# Fitting an antibody to an integrase surface

How can a binder grip a surface where charged side chains, which are costly to strip of water, lie among small nonpolar patches? That is the problem posed by this largely helical site on a site-specific integrase from Actinomycetes.

Target sequence: MHDKRDEAVQVLIEEFLTSRATRKPSPHTQAAYRRDLVAVAALAAELATPPLPLDALSIEALSPRLMRAAFARFAADRAAASVGRAWSTWNGFFSFLVAEQVVAGNPMPAVGRPRAPLPVPKPLRGEDTPERL

Starting antibody Fv: VH: DVQLQESGPSLVKPSQTLSLTCSVTGDTRRVRLLSWIRKFPGNRLEYMGFVFYSGSTFYNPSLKSRISITRDTSKNQYYLDLNSVTTEDTATYYCANRLLEYWGQGTLVTVSA VL: DIVLTQSPATLSVTPGNSVSLSCRASQSVDNVLHWYQQKSHESPRLLIKYATYRVSGIPSRFSGSGSGTDFTLSINSVETEDFGMYFCQQSYDLPFTFGGGTKLEIK

Structure prediction before any mutation:
């Protein structure tokens, strides 16, 4: 029974980023992970009942229902590819928390992975190929 | 609520391996990531490395692969090995949790011939 | 490595007065900067985490501010128990690093 601890989400985000930093990612990659984690966490805090400041958001509060609501809000004005990357980052975060026995399970499957649109074929130039497909 | 305590020799000869143990008691769930830190004479602090509960580690490159951090979760013990020590390794050694919120009392290790 | 430069190295103050301690990072650490107090013969004690969040049990006369590269620890109305060493520490990027410390002493 390891989910009784009222651990702050901000602390756990930094522990996850520390774990990822051992793979020596670029500073831009780490900044992107932090940005996606913090942005969705901030929305979860606003959508909590009652609403919380981000620094009061505990990991216990991040139910599948709250994560679905936070991701729905996050997706409202963002491209599907950006939402997909955030989903993957959050899925990695919860997988880390399961491996470190902070939480019993990962709620992200219940959120649903947004589908990235198919790539649009690159337009062909006359000097490169004879005709567009 | 959680206590950390370092143990090991206080005197080590140059070229030997410095081996320390950190014992964790109380609410051991507050120690998911165990860090080793040392304080040199003159109040300079150096972060040496960590081990996660899962066994994943990080070592400060400044220690040139001389360092090994391991753990035995069944005993709630964490270990520091520092190989090929010199007098420059004389310091007070601490174990602490990830946020360095809970610290052991520290143990002075002198490296002297 | 991210270098943290603390100033001044020594700060002499009469109890009751207020002081500010500076920590500057060689590159941005966002808000991932923490402040510690260490008194003689004691282990370090975490005061402020994430630049501004006072740890439970720390007196309200301690406060932190800043983000990015410039950070300040403020002590309003210094008490005699506050004398000792103060360190900043970043955990934004590996390896984690500490500042050189500021000694707070009685004037």
């Amino acid at each position: 029974m390891h989910d009784k601890r009222d651990e702050a989400v901000q602390v756990l985000i930094e522990e996850f980023l520390t774990s990822r930093a051992t793979r020596k990612p670029s500073p831009h990659t780490q900044a992107a992970y932090r940005r996606d984690l913090v942005a969705v966490a901030a929305l979860a805090a606003e959508l909590a009942t009652p609403p919380l400041p981000l620094d009061a958001l505990s990991i216990e509060a991040l139910s599948p229902r709250l994560m679905r609501a936070a991701f729905a809000r996050f997706a409202a004005d963002r491209a599907a590819a950006s939402v997909g990357r955030a989903w993957s980052t959050w899925n990695g975060f919860f997988s880390f928390l399961v491996a470190e026995q902070v939480v019993a399970g990962n709620p992200m499957p219940a959120v649903g992975r947004p589908r990235a649109p198919l790539p649009v074929p690159k337009p062909l130039r006359g000097e490169d190929t004879p005709e567009r497909l | 609520d959680v206590q950390l305590q370092e143990s090991g020799p206080s005197l080590v000869k140059p070229s030997q391996t410095l081996s320390l143990t950190c014992s964790v008691t109380g609410d051991t769930r507050r120690v998911r990531l165990l860090s080793w830190i040392r304080k040199f004479p003159g109040n300079r602090l150096e972060y040496m490395g960590f081990v996660f509960y899962s066994g994943s580690t990080f070592y400060n490159p400044s220690l040139k692969s001389r360092i090994s951090i391991t753990r035995d979760t069944s005993k709630n013990q964490y270990y520091l090995d520092l190989n090929s020590v010199t007098t420059e390794d004389t310091a007070t050694y601490y174990c602490a949790n990830r946020l360095l919120e809970y610290w052991g009392q520290g143990t002075l290790v002198t490296v002297s011939a | 490595d991210i270098v943290l430069t603390q100033s001044p190295a020594t700060l002499s103050v009469t109890p009751g007065n207020s002081v500010s301690l500076s920590c500057r990072a060689s590159q941005s650490v966002d808000n991932v900067l923490h402040w510690y107090q260490q008194k003689s013969h004691e282990s370090p004690r975490l005061l402020i985490k994430y630049a501004t969040y006072r740890v439970s049990g720390i007196p309200s006369r301690f406060s932190g501010s800043g983000s990015g590269t410039d950070f300040t620890l403020s002590i309003n109305s210094v008490e005699t128990e506050d004398f000792g060493m103060y360190f900043c520490q970043q955990s934004y990027d590996l390896p984690f690093t500490f500042g050189g410390g500021t000694k707070l002493e009685i004037k």

All structures here are predicted, and each outcome comes from comparing computed interfaces, with nothing measured. Numbering is sequential along each chain. Each round makes replacements in the parent sequence, the best design so far, and is judged against it.

## The heavy-chain loops and CDR-L3

Problem 1. Heavy-chain Phe52 rests against target Ser19, Phe96 and Glu100, while light-chain Phe96 meets target Thr18. How would heavy-chain F52T/light-chain F96K change engagement with the target?

Solution. Predicted engagement weakens greatly, and the parent sequence stays. No reliable bound arrangement emerges. Losing aromatic surface or burying a lysine could be responsible, but the two replacements cannot be separated.

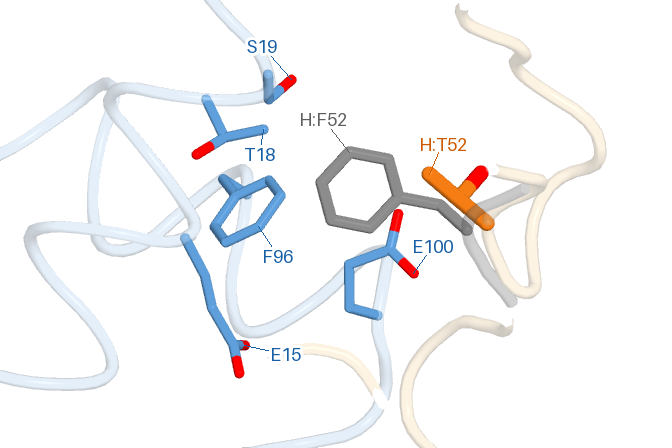
Heavy-chain F52T laid onto the parent's pose, with the old side chain gray, the new one orange, and target Glu15, Thr18, Ser19, Phe96 and Glu100 blue. Dashes in these pictures mark polar contacts in a single prediction; the text counts only contacts that most of the models share.

Problem 2. Heavy-chain Arg32 forms salt bridges with target Glu7 and Glu15, touches Val102 and lies near the like-charged Arg5. Light-chain Tyr92 leans on target Arg34. What does heavy-chain R32I/light-chain Y92K do to affinity?

Solution. It reduces predicted affinity and is dropped. Ile32 touches target Glu15, Glu100 and Val102, while Lys92 finds no lasting partner. The binder shifts, parting light-chain Phe96 from target Thr18. Lost salt bridges may matter, as may repulsion between the lysine and target Arg34.

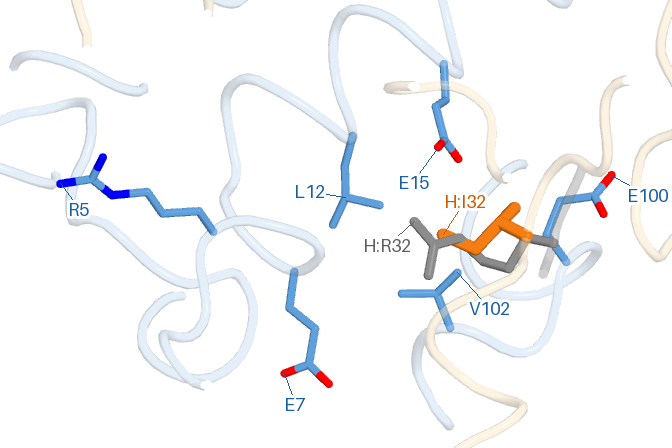
Heavy-chain R32I with target Arg5, Glu7, Glu15, Glu100 and Val102.

Problem 3. Heavy-chain Phe58, in CDR-H2, only grazes target Thr22. What binding outcome is expected of F58L?

Solution. Binding is likely much impaired, so Phe58 stays. The variant cannot be placed with confidence. So faint a contact does not explain the loss; perhaps the ring supports neighboring binder residues.

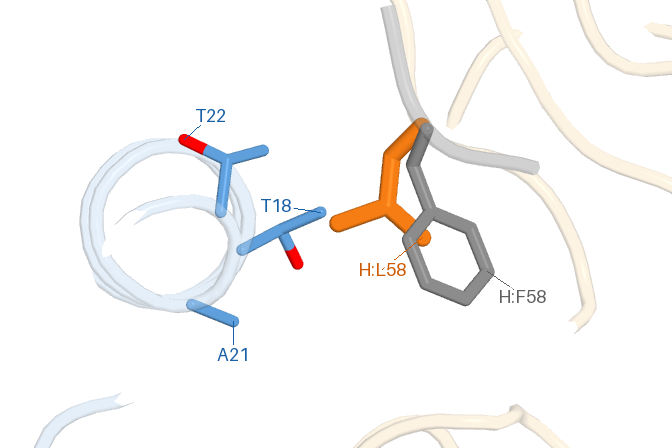
Heavy-chain F58L with target Thr18, Ala21 and Thr22.

Problem 4. Nearby, heavy-chain Ser56 has no consistent contact with the target. Should S56I be a priority when choosing binders to make?

Solution. Yes, predicted binding rises sharply, and S56I enters the parent sequence. Ile56 lies against target Thr22. Its branched hydrocarbon probably covers nonpolar threonine surface that serine cannot reach.

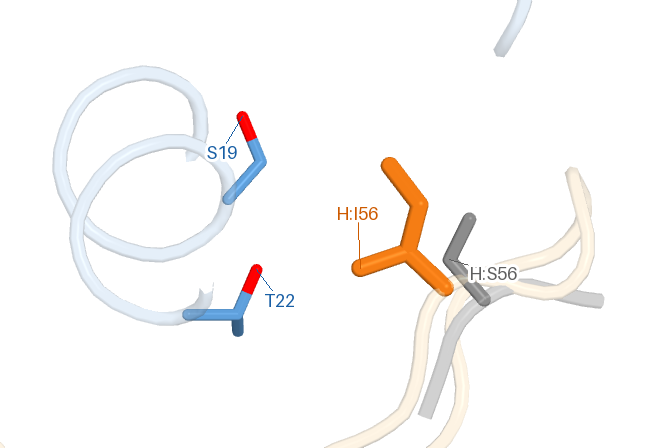
Heavy-chain S56I with target Ser19 and Thr22.

## Around target Glu14 and Glu15

Problem 5. Light-chain Val32, in CDR-L1, sits against target Glu14. Is V32I beneficial, detrimental or neutral?

Solution. It is about neutral in the prediction, and valine stays. Ile32 only brushes target Glu14, so the extra carbon seems to add no useful packing.

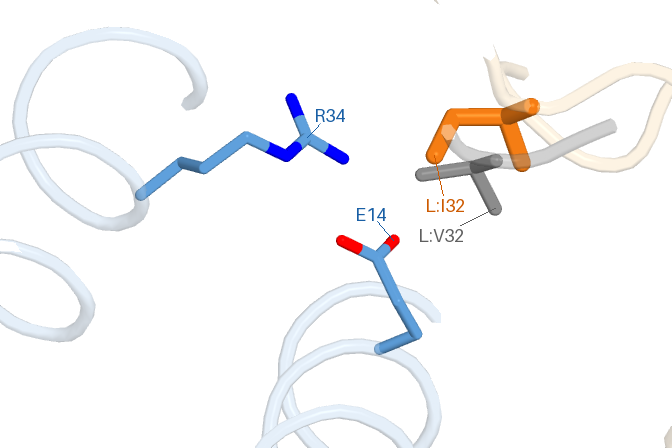
Light-chain V32I with target Glu14 and Arg34.

Problem 6. In the current parent, heavy-chain Arg32 of CDR-H1 pairs with target Glu15 and touches Val102. How would R32Y change engagement?

Solution. It weakens modelled engagement and is set aside. Tyr32 keeps the contact with target Val102 but loses the salt bridge. Both variants lacking this arginine fare worse, suggesting that its charge matters.

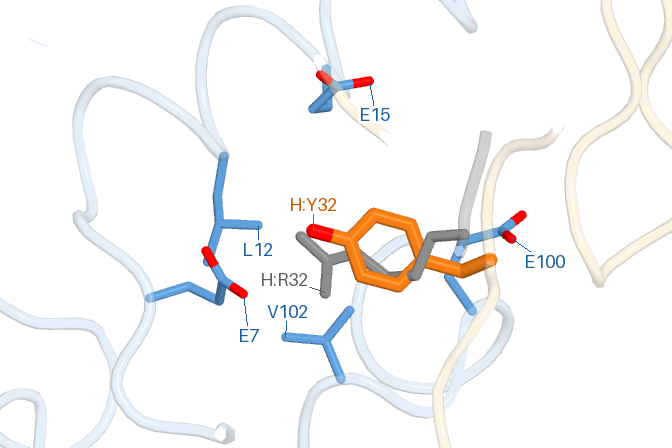
Heavy-chain R32Y with target Glu7, Glu15, Glu100 and Val102.

## CDR-H2 and the surrounding loops

Problem 7. Heavy-chain Arg29 hydrogen-bonds to the backbone of target Met1, and heavy-chain Ser54 bonds to target Glu100 through both backbone and hydroxyl. What does R29Q/S54Y do to affinity?

Solution. Computed affinity falls steeply, and neither replacement is kept. Gln29 merely skims target Lys4. Tyr54 touches target Ala99 and retains only the backbone bond to Glu100. Each position loses a hydrogen bond, and either loss could contribute.

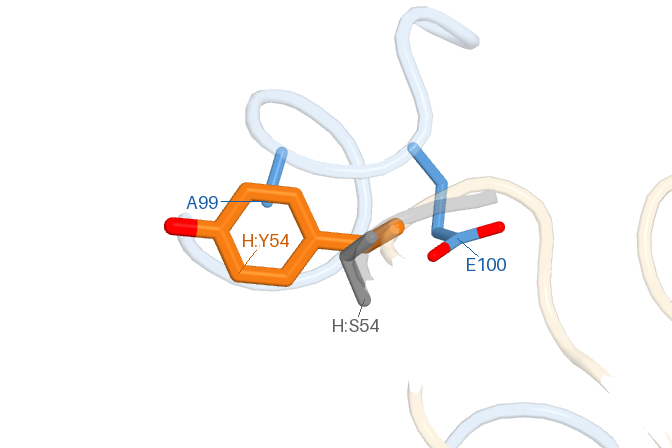
Heavy-chain S54Y with target Ala99 and Glu100.

Problem 8. Light-chain Tyr50 covers target Val11 and Glu14, while light-chain Leu94 meets target Ala21 and Thr22. How is Y50D/L94W expected to bind relative to the parent sequence?

Solution. Binding is likely far poorer, so the parent stands. No dependable complex is predicted. Aspartate may repel target Glu14, and tryptophan may be too bulky for leucine's place.

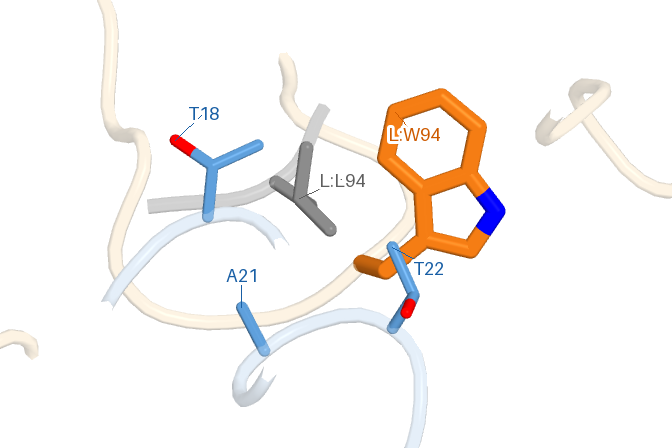
Light-chain L94W with target Thr18, Ala21 and Thr22.

Problem 9. Heavy-chain Ser54 hydrogen-bonds to target Glu100, and light-chain Phe96 rests on target Thr18. Does heavy-chain S54D/light-chain F96L deserve priority?

Solution. No, expected binding drops greatly, and the pair is discarded. The binder's placement is uncertain. Aspartate plausibly repels target Glu100, while leucine may cover Thr18 less well than a ring does.

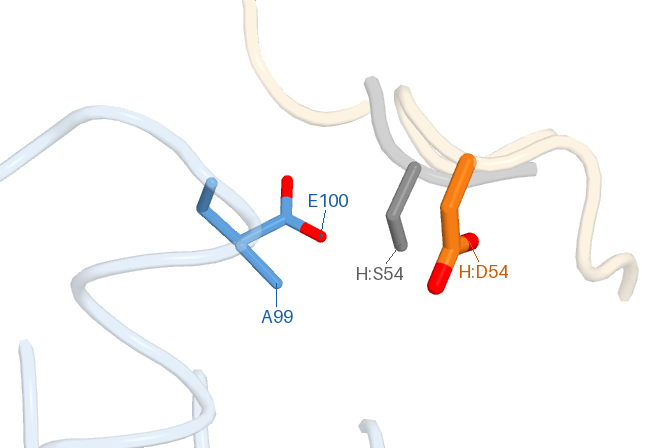
Heavy-chain S54D laid onto the parent's pose, with target Ala99 and Glu100.

Problem 10. Light-chain Leu94, the CDR-L3 partner of target Ala21 and Thr22, now changes alone. Which label fits L94F: beneficial, detrimental or neutral?

Solution. It is predicted to be strongly detrimental, and leucine stays. Again there is no trustworthy bound structure. Together with round 8, this suggests that an aromatic ring fits poorly against this part of the helix.

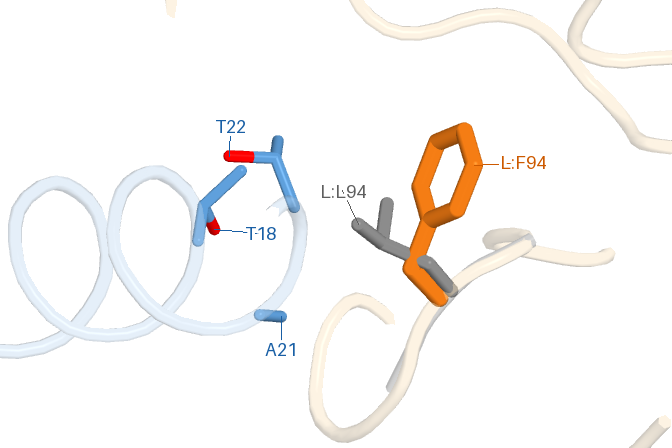
Light-chain L94F with target Thr18, Ala21 and Thr22.

Problem 11. Heavy-chain Phe52 now nestles among target Glu15, Thr18, Ser19, Phe96 and Glu100. How would F52K alter engagement?

Solution. It greatly weakens predicted engagement and is rejected. The variant settles into no convincing position. Despite the nearby glutamates, this spot appears to need a ring's broad nonpolar face, which also fits round 1.

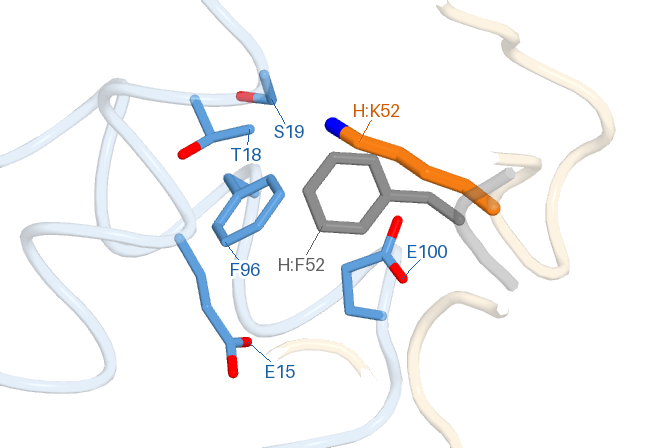
Heavy-chain F52K laid onto the parent's pose, with target Glu15, Thr18, Ser19, Phe96 and Glu100.

## The target's amino-terminal stretch and the Gln101 loop

Problem 12. Light-chain Lys49, a framework residue beside CDR-L2, has no stable target partner. What does K49Y do to affinity?

Solution. It raises predicted affinity and joins the parent sequence. Tyr49 lies against target Arg5, which gains a salt bridge to heavy-chain Glu101. Target Asp6 gains a salt bridge to heavy-chain Arg30 and, through its backbone, a hydrogen bond to heavy-chain Arg32. Exchanging a positive charge for a ring probably lets this stretch of the target settle closer.

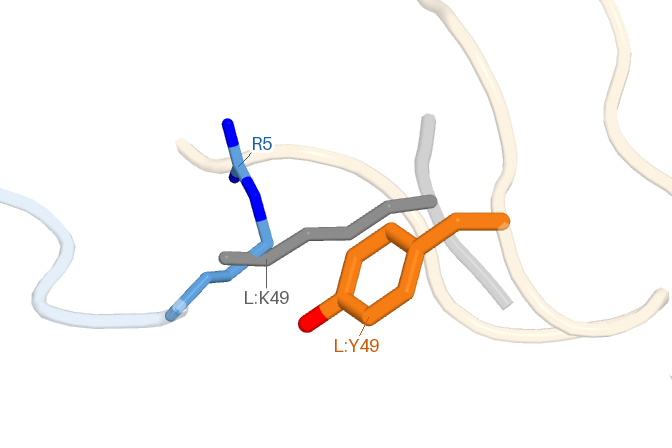
Light-chain K49Y with target Arg5.

Problem 13. Heavy-chain Tyr53 touches target Glu100 and Gln101, with a backbone hydrogen bond to the first and another hydrogen bond to the second. Heavy-chain Arg98, in CDR-H3, contacts target Asp6 and Val11 and forms a salt bridge with Glu15. What outcome is expected of Y53L/R98N?

Solution. Binding is likely improved, and both replacements are carried forward. Leu53 keeps the packing and backbone bond but loses the bond to target Gln101. Asn98 scarcely reaches target Asp6 and Glu15. These contacts do not explain the gain, and neither replacement can be credited alone.

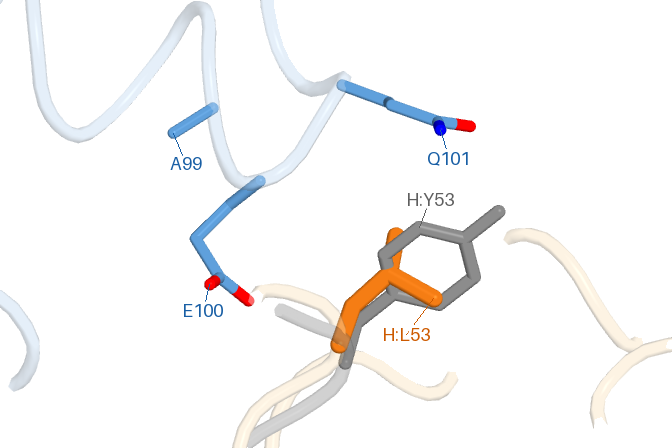
Heavy-chain Y53L with target Ala99, Glu100 and Gln101.

Problem 14. Heavy-chain Arg30 bonds to the backbone of target Asp3 and pairs with Asp6. Light-chain Ser56 just brushes target Arg5. Should heavy-chain R30G/light-chain S56A be prioritized?

Solution. There is no particular reason to, since predicted binding hardly changes, and the parent stays. Gly30 makes only faint contact with target Asp6, while Ala56 meets target Asp3. Either the arginine's bonds add little or the alanine offsets their loss.

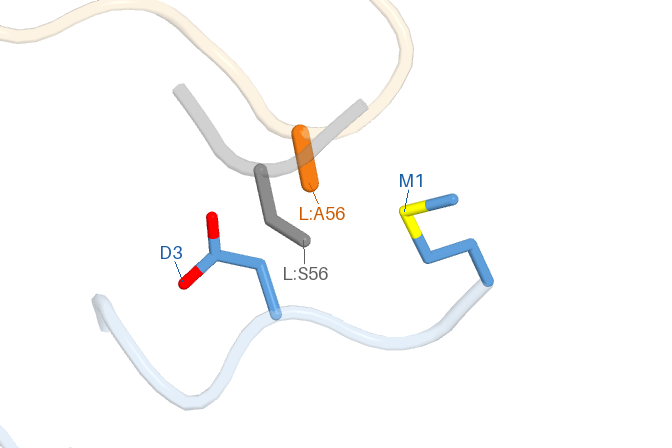
Light-chain S56A with target Met1 and Asp3.

Problem 15. Heavy-chain Glu101, in CDR-H3, forms a salt bridge with target Arg5. Is E101D beneficial, detrimental or neutral?

Solution. It is computed to be roughly neutral, so glutamate remains. Asp101 keeps the bridge and also presses against target Arg5, suggesting that either length of acid serves.

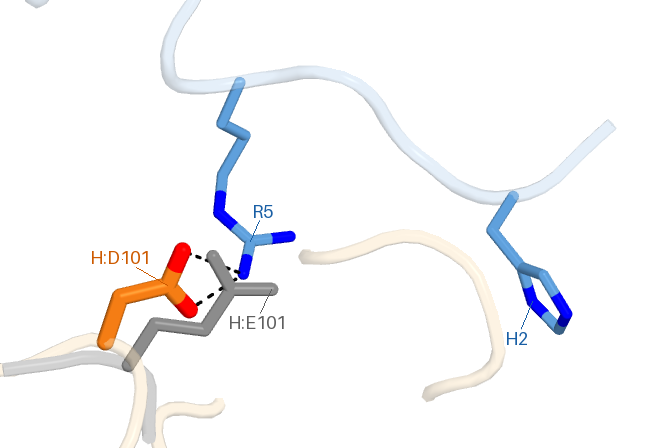
Heavy-chain E101D with target His2 and Arg5.

## The whole interface

The best design comes from round 13 and combines heavy-chain Y53L/S56I/R98N with light-chain K49Y. Its interface is modelled with confidence, and it is predicted to bind far better than the starting antibody.

Final sequence: VH: DVQLQESGPSLVKPSQTLSLTCSVTGDTRRVRLLSWIRKFPGNRLEYMGFVFLSGITFYNPSLKSRISITRDTSKNQYYLDLNSVTTEDTATYYCANNLLEYWGQGTLVTVSA VL: DIVLTQSPATLSVTPGNSVSLSCRASQSVDNVLHWYQQKSHESPRLLIYYATYRVSGIPSRFSGSGSGTDFTLSINSVETEDFGMYFCQQSYDLPFTFGGGTKLEIK

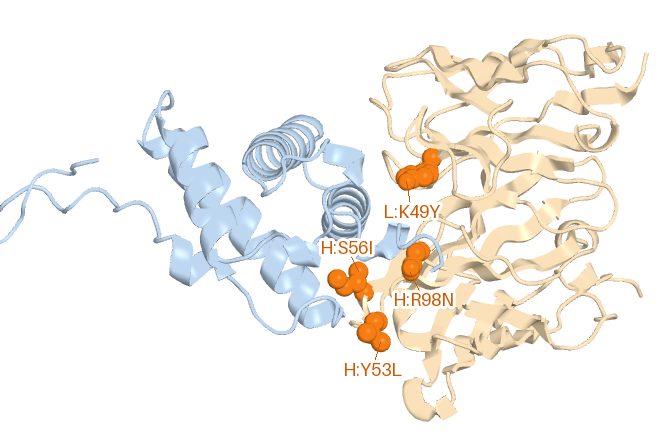
The final complex, with the target pale blue, the binder pale orange and side chains that differ from the start as orange spheres.

Along target Thr18 to Thr22, the predictions favor closely fitted nonpolar side chains: an aromatic ring at heavy-chain 52, isoleucine at heavy-chain 56 and leucine at light-chain 94. Heavy-chain Phe50 and light-chain Phe96 complete this patch, though neither is tested alone. Heavy-chain Phe58 is worth keeping despite its slight contact.

Around the patch, they favor matched polar chemistry. Target Glu15 suits arginine at heavy-chain 32, and target Glu100 appears to suit a small hydrogen-bond donor at heavy-chain 54. Target Arg5 suits tyrosine at light-chain 49, with either acid at heavy-chain 101. Heavy-chain Leu53 and Asn98 are supported only as a pair.

The predictions argue against lysine at heavy-chain 52 or light-chain 49, aromatic bulk at light-chain 94, and losing the charge at heavy-chain 32. Acids facing target Glu14 or Glu100 also look risky, although that evidence comes only from paired replacements.